A surface that mixes charge with exposed nonpolar groups poses an awkward chemical problem, because a binder must cover the greasy parts without stranding polar atoms away from water. The site studied here, on the L1 transposable element RRM domain-containing protein of Poecilia formosa, combined arginine-bearing strands, a proline-rich loop and charged helices. Binding was never measured: every structure and effect described came from computational prediction.

The target sequence, possibly one domain of the protein, was: PNITNLFSEVVKMRNMLQSVVADVSTIKQATSEAETRISRLEDTSERLHTAVGERSKLTEAMLDRMQALENHSKRNNVRVIGLKETIGTDGTLLSCARKMLTEGLGVRDDAEFEIERAHRAFAPLPDPNRAPVLIRFLRQSARDKVIMAAKEKRGFEWQDCRPSVFPDMTKELAEKRKAFTAVKKKLQE

The starting 67-residue, three-helix minibinder was: PLDFTPEEFADHYENLFAGYSDEELDEAIEDAREFIEENEGSLSEEELEYYRAAYRRMRAMREARAQ

Backbone model:
């Protein structure tokens, strides 16, 4: 009885060992397949990461070019703050802007001094009585003369206002950097 | 918080733009659109409602001229 029981236990142990060996073999195969799949995923992830990085660089380059183009298009602009909003409401804003710059600021009205367009604009601190005027000069040289004259005068009066004249491009870019944290779809230089 | 409504704000800008040529109005509309887009992240929805009302009024003025 003891020899028969011992043999029976040895057979049970052998069967258990065979089952464990089979399970280990199955696990080894599954592990090998998982390692292969992980390796392929790592390769794909690397390629995607590289592709995203290249697209990000292209996007940044495109945004830089847009900002450069926007700044280039604004090189002929100034913004005037403090000109009474009743001025130019009858469709004479361009001629009023010309008179303000020649009579108030003292800029000579010659052939190089030509205003292409003028219009009122929005501003971040809403005051309906203080809408700024954007003036677009035909020539950058005219715009530069106006900026220089404004700096030299350090203030002037015209038609009971004290207008202030600022460049559009440099100041606006600095304000954008301080005021905003998100990339915009706008055209920028 | 302001002493006037968005429609009163729009009325004000309509008066400012009343004498504009079609080209001047087109440029002002584009500038207004850019202003709203650039400031959507920094202005409150209350403030934006005022500028959007004015912008809609400017668009309506321009459309009326095209008829």
């Amino acid at each position: 009885p003891n020899i028969t029981n011992l043999f029976s236990e040895v057979v049970k142990m052998r069967n258990m060992l065979q089952s464990v060996v089979a399970d280990v073999s199955t696990i080894k195969q599954a592990t090998s397949e998982a390692e292969t799949r992980i390796s392929r995923l790592e390769d794909t992830s690397e390629r995607l990461h590289t592709a995203v990085g290249e697209r990000s660089k292209l996007t940044e380059a495109m945004l830089d070019r847009m900002q450069a183009l926007e700044n280039h298009s604004k090189r002929n602009n100034v913004r005037v703050i403090g000109l009474k909003e009743t001025i130019g409401t009858d469709g004479t804003l361009l001629s009023c802007a010309r008179k303000m710059l020649t009579e108030g600021l003292g800029v000579r009205d010659d052939a190089e001094f030509e205003i292409e367009r003028a219009h009122r604009a929005f501003a971040p601190l809403p005051d309906p009585n203080r809408a700024p005027v954007l003036i677009r000069f035909l020539r950058q040289s005219a715009r530069d003369k106006v900026i220089m004259a404004a700096k030299e005068k350090r203030g002037f009066e015209w038609q009971d206002c004290r207008p202030s004249v600022f460049p559009d491009m440099t100041k606006e870019l600095a304000e954008k950097r301080k005021a905003f944290t998100a990339v915009k779809k706008k055209l920028q230089e | 918080p302001l002493d006037f409504t968005p429609e009163e704000f729009a009325d004000h800008y309509e008066n400012l733009f009343a004498g504009y040529s079609d080209e001047e109005l087109d440029e002002a509309i584009e500038d207004a659109r850019e202003f709203i887009e650039e400031n959507e992240g920094s202005l409150s929805e209350e403030e934006l409602e005022y500028y959007r009302a004015a912008y809609r009024r400017m668009r309506a003025m321009r459309e009326a001229r095209a008829q």

Each design was built on, and compared with, the best so far, termed the template. Substitutions always refer to the binder.

The first design, E27F, replaced a helix 2 glutamate that lay against the target's R117 and formed a salt bridge with it. The substitution was predicted to render the binder much stickier, and it entered the template. F27 still packed on R117, while the binder's L2, F4 and F9 gained contact with the target's L125. A flat ring probably suited this arginine better than an exposed ion pair did, although the distant changes may have contributed.

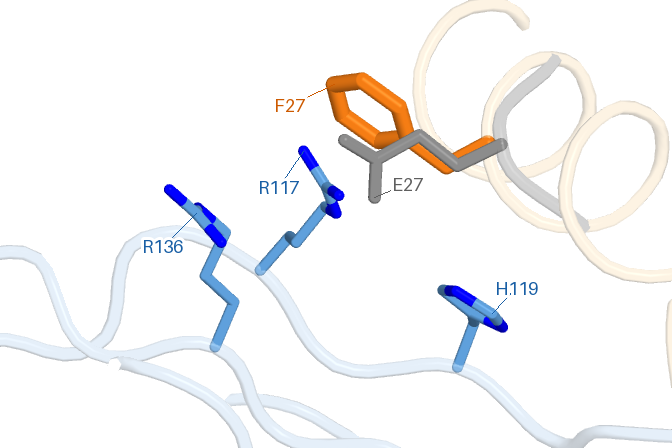
E27F (old side chain gray, new orange) beside the target's R117, H119 and R136 (blue). In every panel, a dashed line is a polar contact in that particular model; a bond that most other predictions lack is treated as absent in the text.

In F9Y/E24D, the helix 1 phenylalanine had packed on the target's L125 and P128, whereas the helix 2 glutamate had no steady partner. This variant's computed binding was stronger than the template's, and both substitutions were kept. Y9 preserved the packing and added a hydrogen bond to the backbone of target A123, while D24 grazed A118 and H119. Either could have supplied the gain.

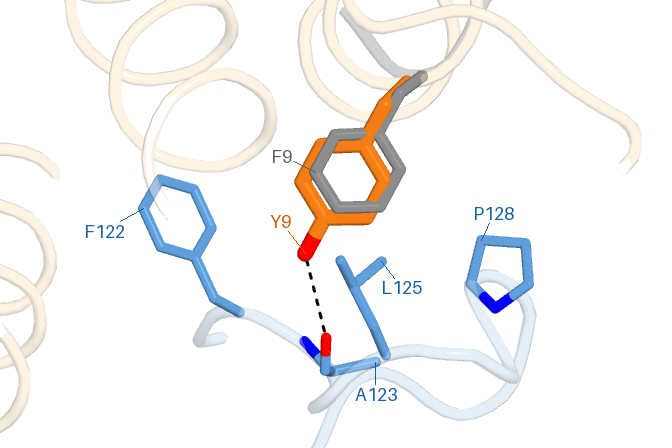
F9Y with the target's F122, A123, L125 and P128.

F17Y/E45P/A53T altered a helix 1 ring resting on the target's R120 and two helix 3 residues without steady target contacts. With these engineered in, the target was expected to find the binder a tighter partner, and all three were carried forward. Y17 packed on target H119 and hydrogen-bonded to the R120 backbone, and the binder's D24 now formed a salt bridge with R117. P45 and T53 remained off the interface, making the tyrosine a plausible but unproven source of the gain.

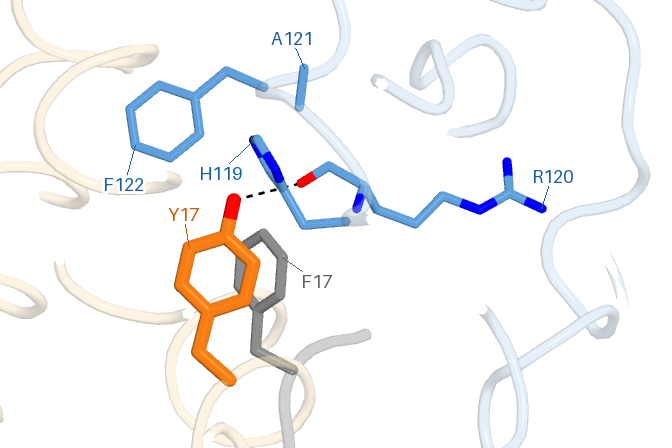
F17Y with the target's H119, R120, A121 and F122.

D31E/E38F changed two helix 2 acids. D31 had paired with the target's R79, hydrogen-bonded to H119 and packed on H119 and L134; E38 had lain near E70, touching T170 and K171 and bonding to the latter's backbone. The substitutions made the modelled binder far less sticky. E31 kept the salt bridge but lost the hydrogen bond, and F38 touched only E70. Either loss may have outweighed relief of the repulsion from E70.

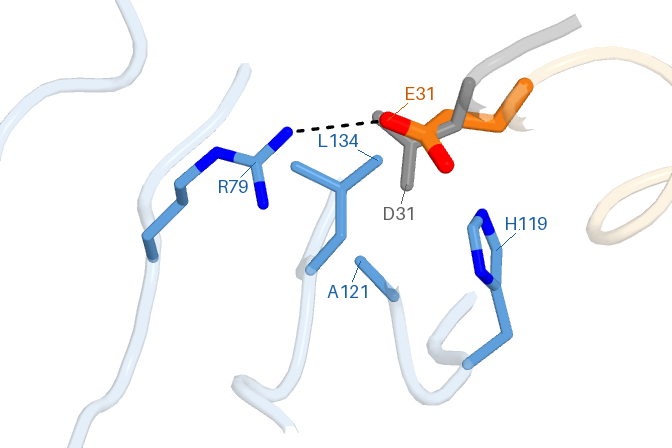
D31E with the target's R79, H119, A121 and L134.

D24E lengthened the aspartate paired with the target's R117. Predicted binding for this variant was much weaker than for the template. E24 touched the arginine without forming a salt bridge, suggesting that the extra methylene misplaced an otherwise suitable charge.

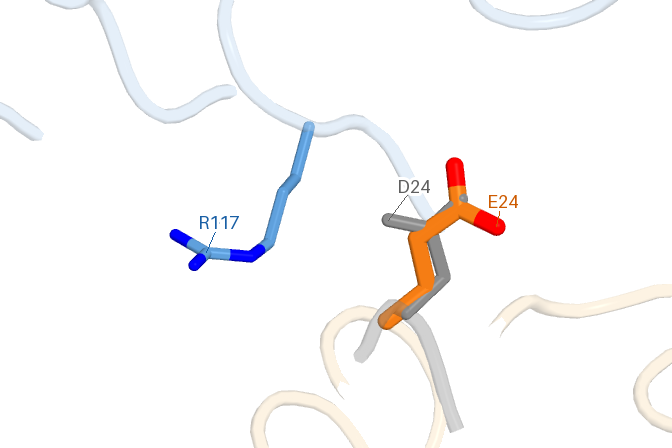
D24E with the target's R117.

D24M/E38A/Y50R replaced the partner of target R117, the glutamate contacting T170 and K171, and a helix 3 tyrosine packed on L125. The target was predicted to find this a far looser partner. M24 touched R117 and H119 without an ion pair, A38 had only a backbone hydrogen bond to K171, and R50 made no steady contact. The cost could not be divided among them.

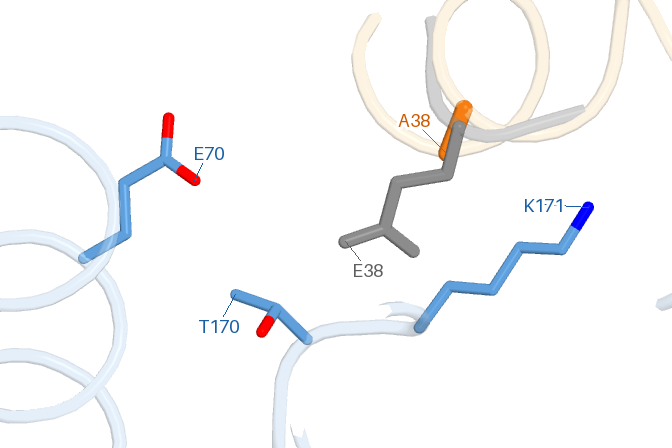
E38A with the target's E70, T170 and K171.

In Y13F/A28L, the helix 1 tyrosine had packed on the target's A121 and F122 and hydrogen-bonded to the backbone at A121 and A123, while the helix 2 alanine had touched H119. Together the substitutions reduced the binder's predicted stickiness. F13 packed on F122, A123 and A131 but lacked the hydrogen bonds, and L28 still touched H119. Lost polar anchoring and added bulk were both possible causes.

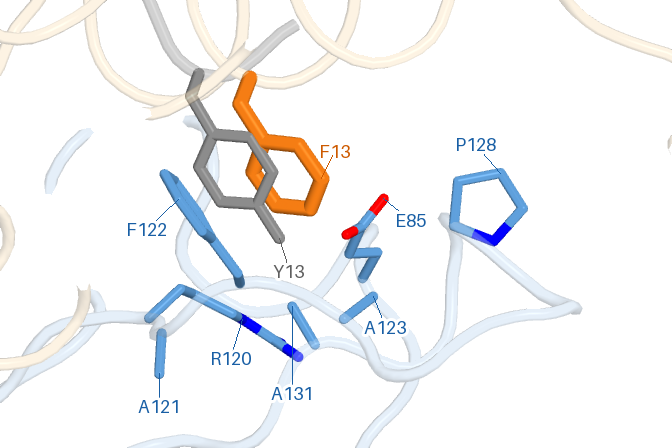
Y13F with target residues including A121, F122, A123 and A131.

A28L alone enlarged that same contact with the target's H119. Its computed binding fell far below the template's. L28 reached H119, but the binder's D31 lost both its hydrogen bond and its packing there, so leucine probably crowded the histidine. Since the preceding pair had fared less badly, its decline could not be blamed on Y13F.

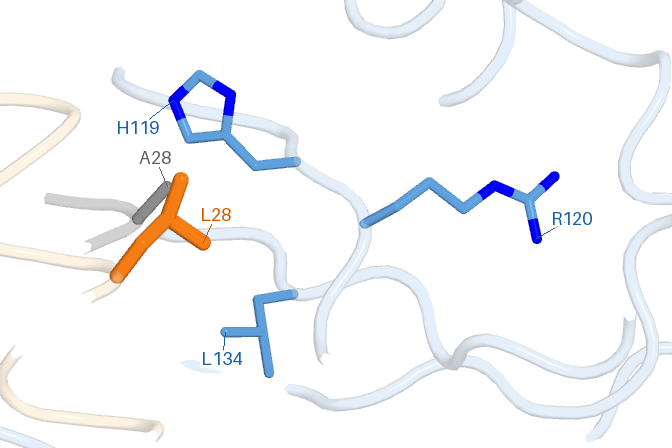
A28L with the target's H119, R120 and L134.

D24E/F27E altered the salt bridge to target R117 and the ring that now spanned R117, H119, L134 and R136. A much looser partnership was predicted. E27 paired with R117 and touched H119 but missed L134 and R136, while E24 merely brushed A118. The relocated ion pair apparently did not compensate, although D24E had already been costly alone.

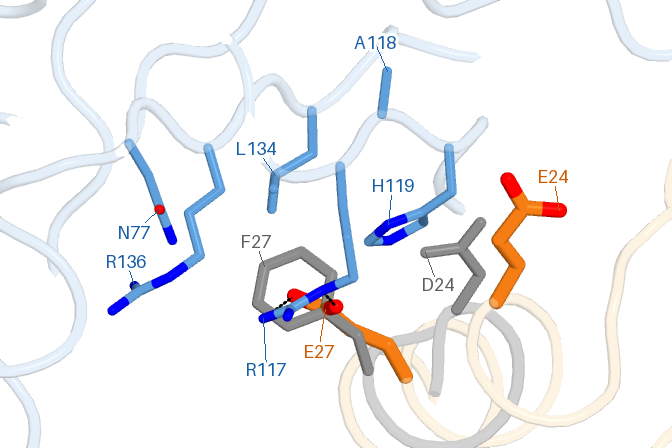
F27E and D24E with target residues including R117, A118, H119, L134 and R136.

E34R reversed the charge of a helix 2 residue that lay against the target's E70 and paired with K74. It rendered the binder far less sticky in the prediction. R34 found no steady partner, not even E70. The attraction to K74 had probably been worth more than the neighbouring repulsion cost.

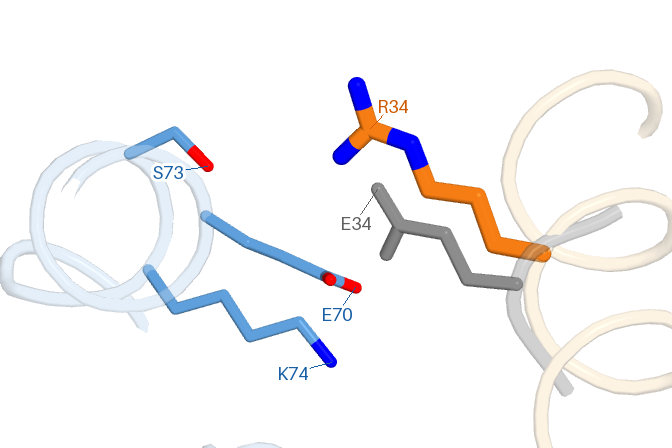
E34R with the target's E70, S73 and K74.

Y55I replaced a helix 3 tyrosine at the very edge of the target's F122. This variant's predicted binding was on par with that of the template, which was retained. I55 packed on F122, but this peripheral contact seemed to add little.

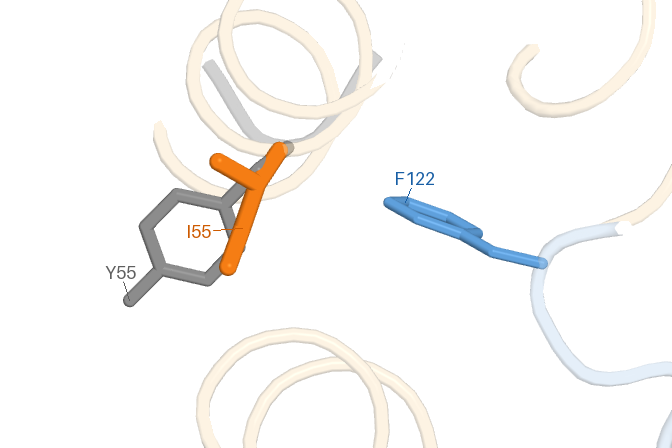
Y55I with the target's F122.

Y9F/F27D changed the tyrosine that bonded to the target's A123 backbone and touched L125, along with the ring spanning R117, H119, L134 and R136. The target was expected to hold this binder far more loosely. F9 packed on L125 and P128 without the hydrogen bond, and D27 contacted only R117, through packing and a salt bridge. Though not isolated here, an acid at position 27 again accompanied poorer predictions.

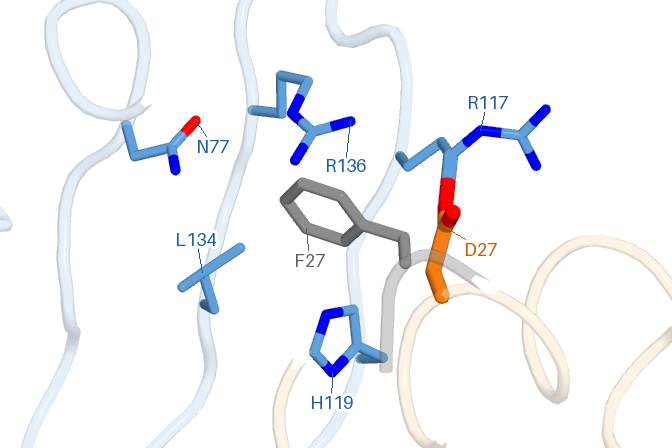
F27D with the target's N77, R117, H119, L134 and R136.

H12Y/Y50D replaced a helix 1 histidine that grazed the target's E85 and the tyrosine on L125. Predicted stickiness dropped sharply. The binder could not be placed with confidence, so no contacts were available to explain the result.

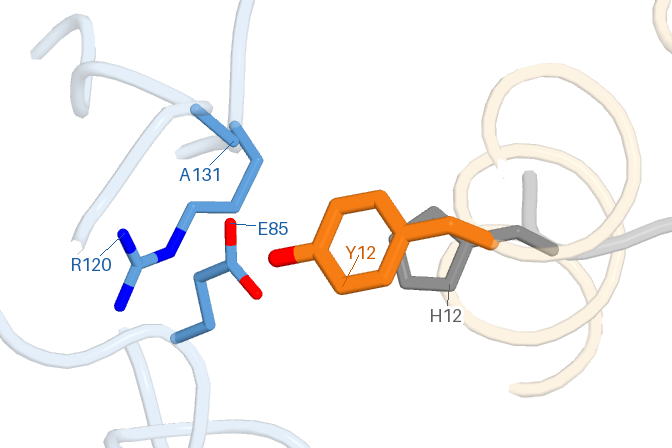
H12Y with the target's E85, R120 and A131.

Y20W/D31G changed a loop tyrosine resting on the target's H119 and the aspartate engaging R79, H119 and L134. Computed binding was much weaker than the template's. No reliable binding mode emerged; glycine's missing carboxylate, its poor helix propensity and tryptophan's bulk were all conjectural causes.

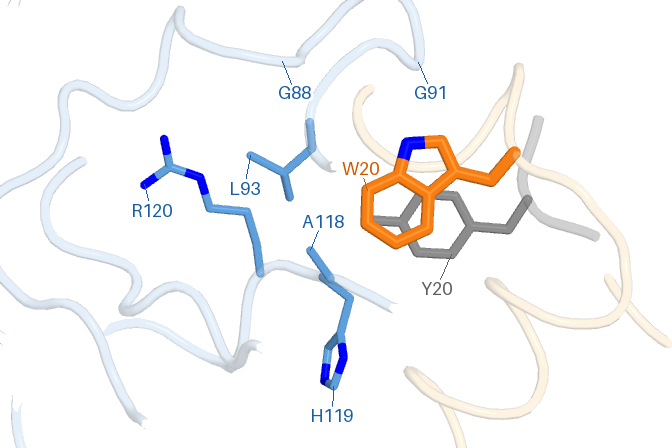
Y20W with target residues including A118, H119 and R120.

Y9V/D24Y removed the tyrosine contacting the target's A123 and L125 and the aspartate paired with R117. The resulting binder was modelled as a far looser partner. V9 touched only P128, and Y24 packed on R117. Both polar links were gone, and a ring at position 24 did not appear to make up for them.

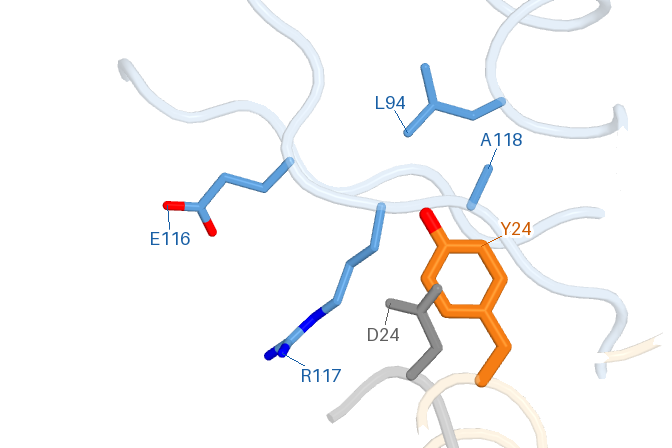
D24Y with the target's L94, E116, R117 and A118.

F4L shrank a residue in the binder's N-terminal loop that packed on the target's L125 and P128. It was predicted to leave the binder less sticky. L4 made no steady contact, and the binder's L2 and E47 also lost L125, suggesting that the ring had supported a small packing cluster.

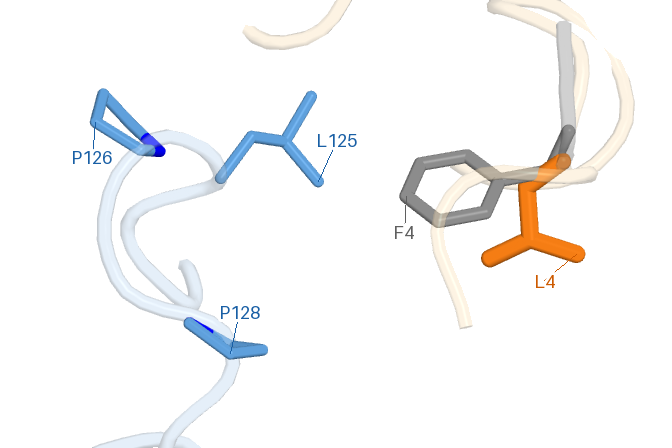
F4L with the target's L125, P126 and P128.

F4W/Y50E altered that same phenylalanine and the tyrosine that shared target L125 with it. For this variant, predicted binding was far weaker. Its position on the target was too uncertain for contacts to reveal which substitution was responsible.

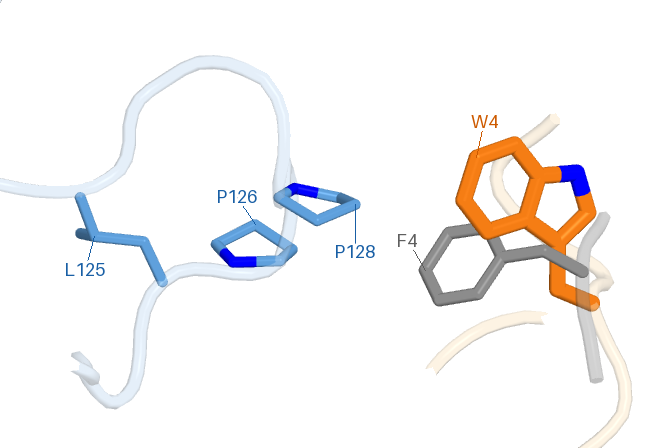
F4W, from F4W/Y50E, with the target's L125, P126 and P128.

F4W alone enlarged the ring on the target's L125 and P128. The target was expected to find it a much looser partner. W4 kept P128 but lost L125, so tryptophan alone was damaging. Together with the leucine result, this suggested a preference for phenylalanine's particular size and shape.

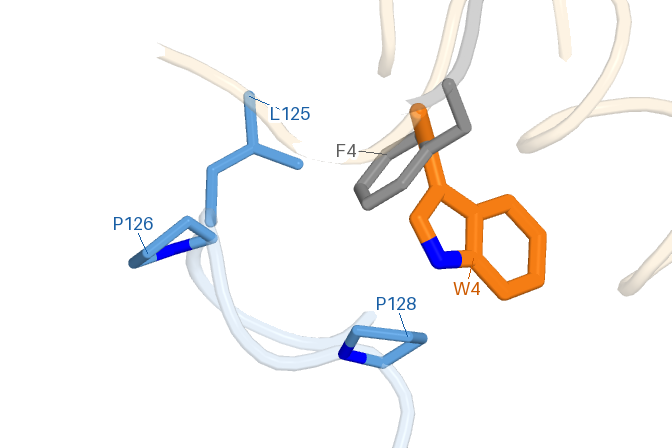
F4W with the target's L125, P126 and P128.

The best design thus carried F9Y/F17Y/E24D/F27F-independent changes only in part at the interface: its full set was F9Y/F17Y/E24D/E27F/E45P/A53T. It had a confidently modelled interface and was predicted to bind far better than the starting design.

Its sequence was: PLDFTPEEYADHYENLYAGYSDEDLDFAIEDAREFIEENEGSLSPEELEYYRTAYRRMRAMREARAQ

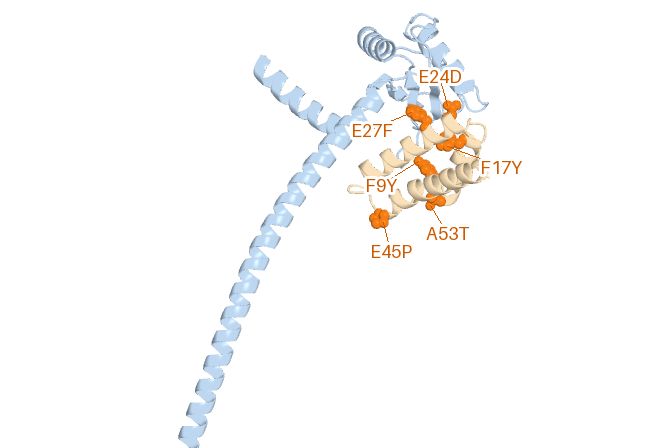
The final complex, with the target pale blue, the binder pale orange and substituted side chains as orange spheres.

Against the target's strands, the predictions favored phenylalanine over an acid at binder position 27, covering R117, H119, L134 and R136. They favored a short aspartate at 24 for R117, a small alanine at 28 against H119, and glutamate at 34 for K74. D31, paired with R79, and E38, beside K171, also carried contacts, although neither was varied alone.

Along the target's loop, the favored design placed phenylalanine at 4 against L125 and P128, with Y50 on L125 and F35 and Y51 on F122. Tyrosines at 9, 13 and 17 combined packing with hydrogen bonds to the backbone at R120, A121 and A123, though their individual worth remained unresolved. Position 55 tolerated isoleucine. The predictions argued against lengthening D24, enlarging A28, reversing the charge of E34, or exchanging F4 for either leucine or tryptophan.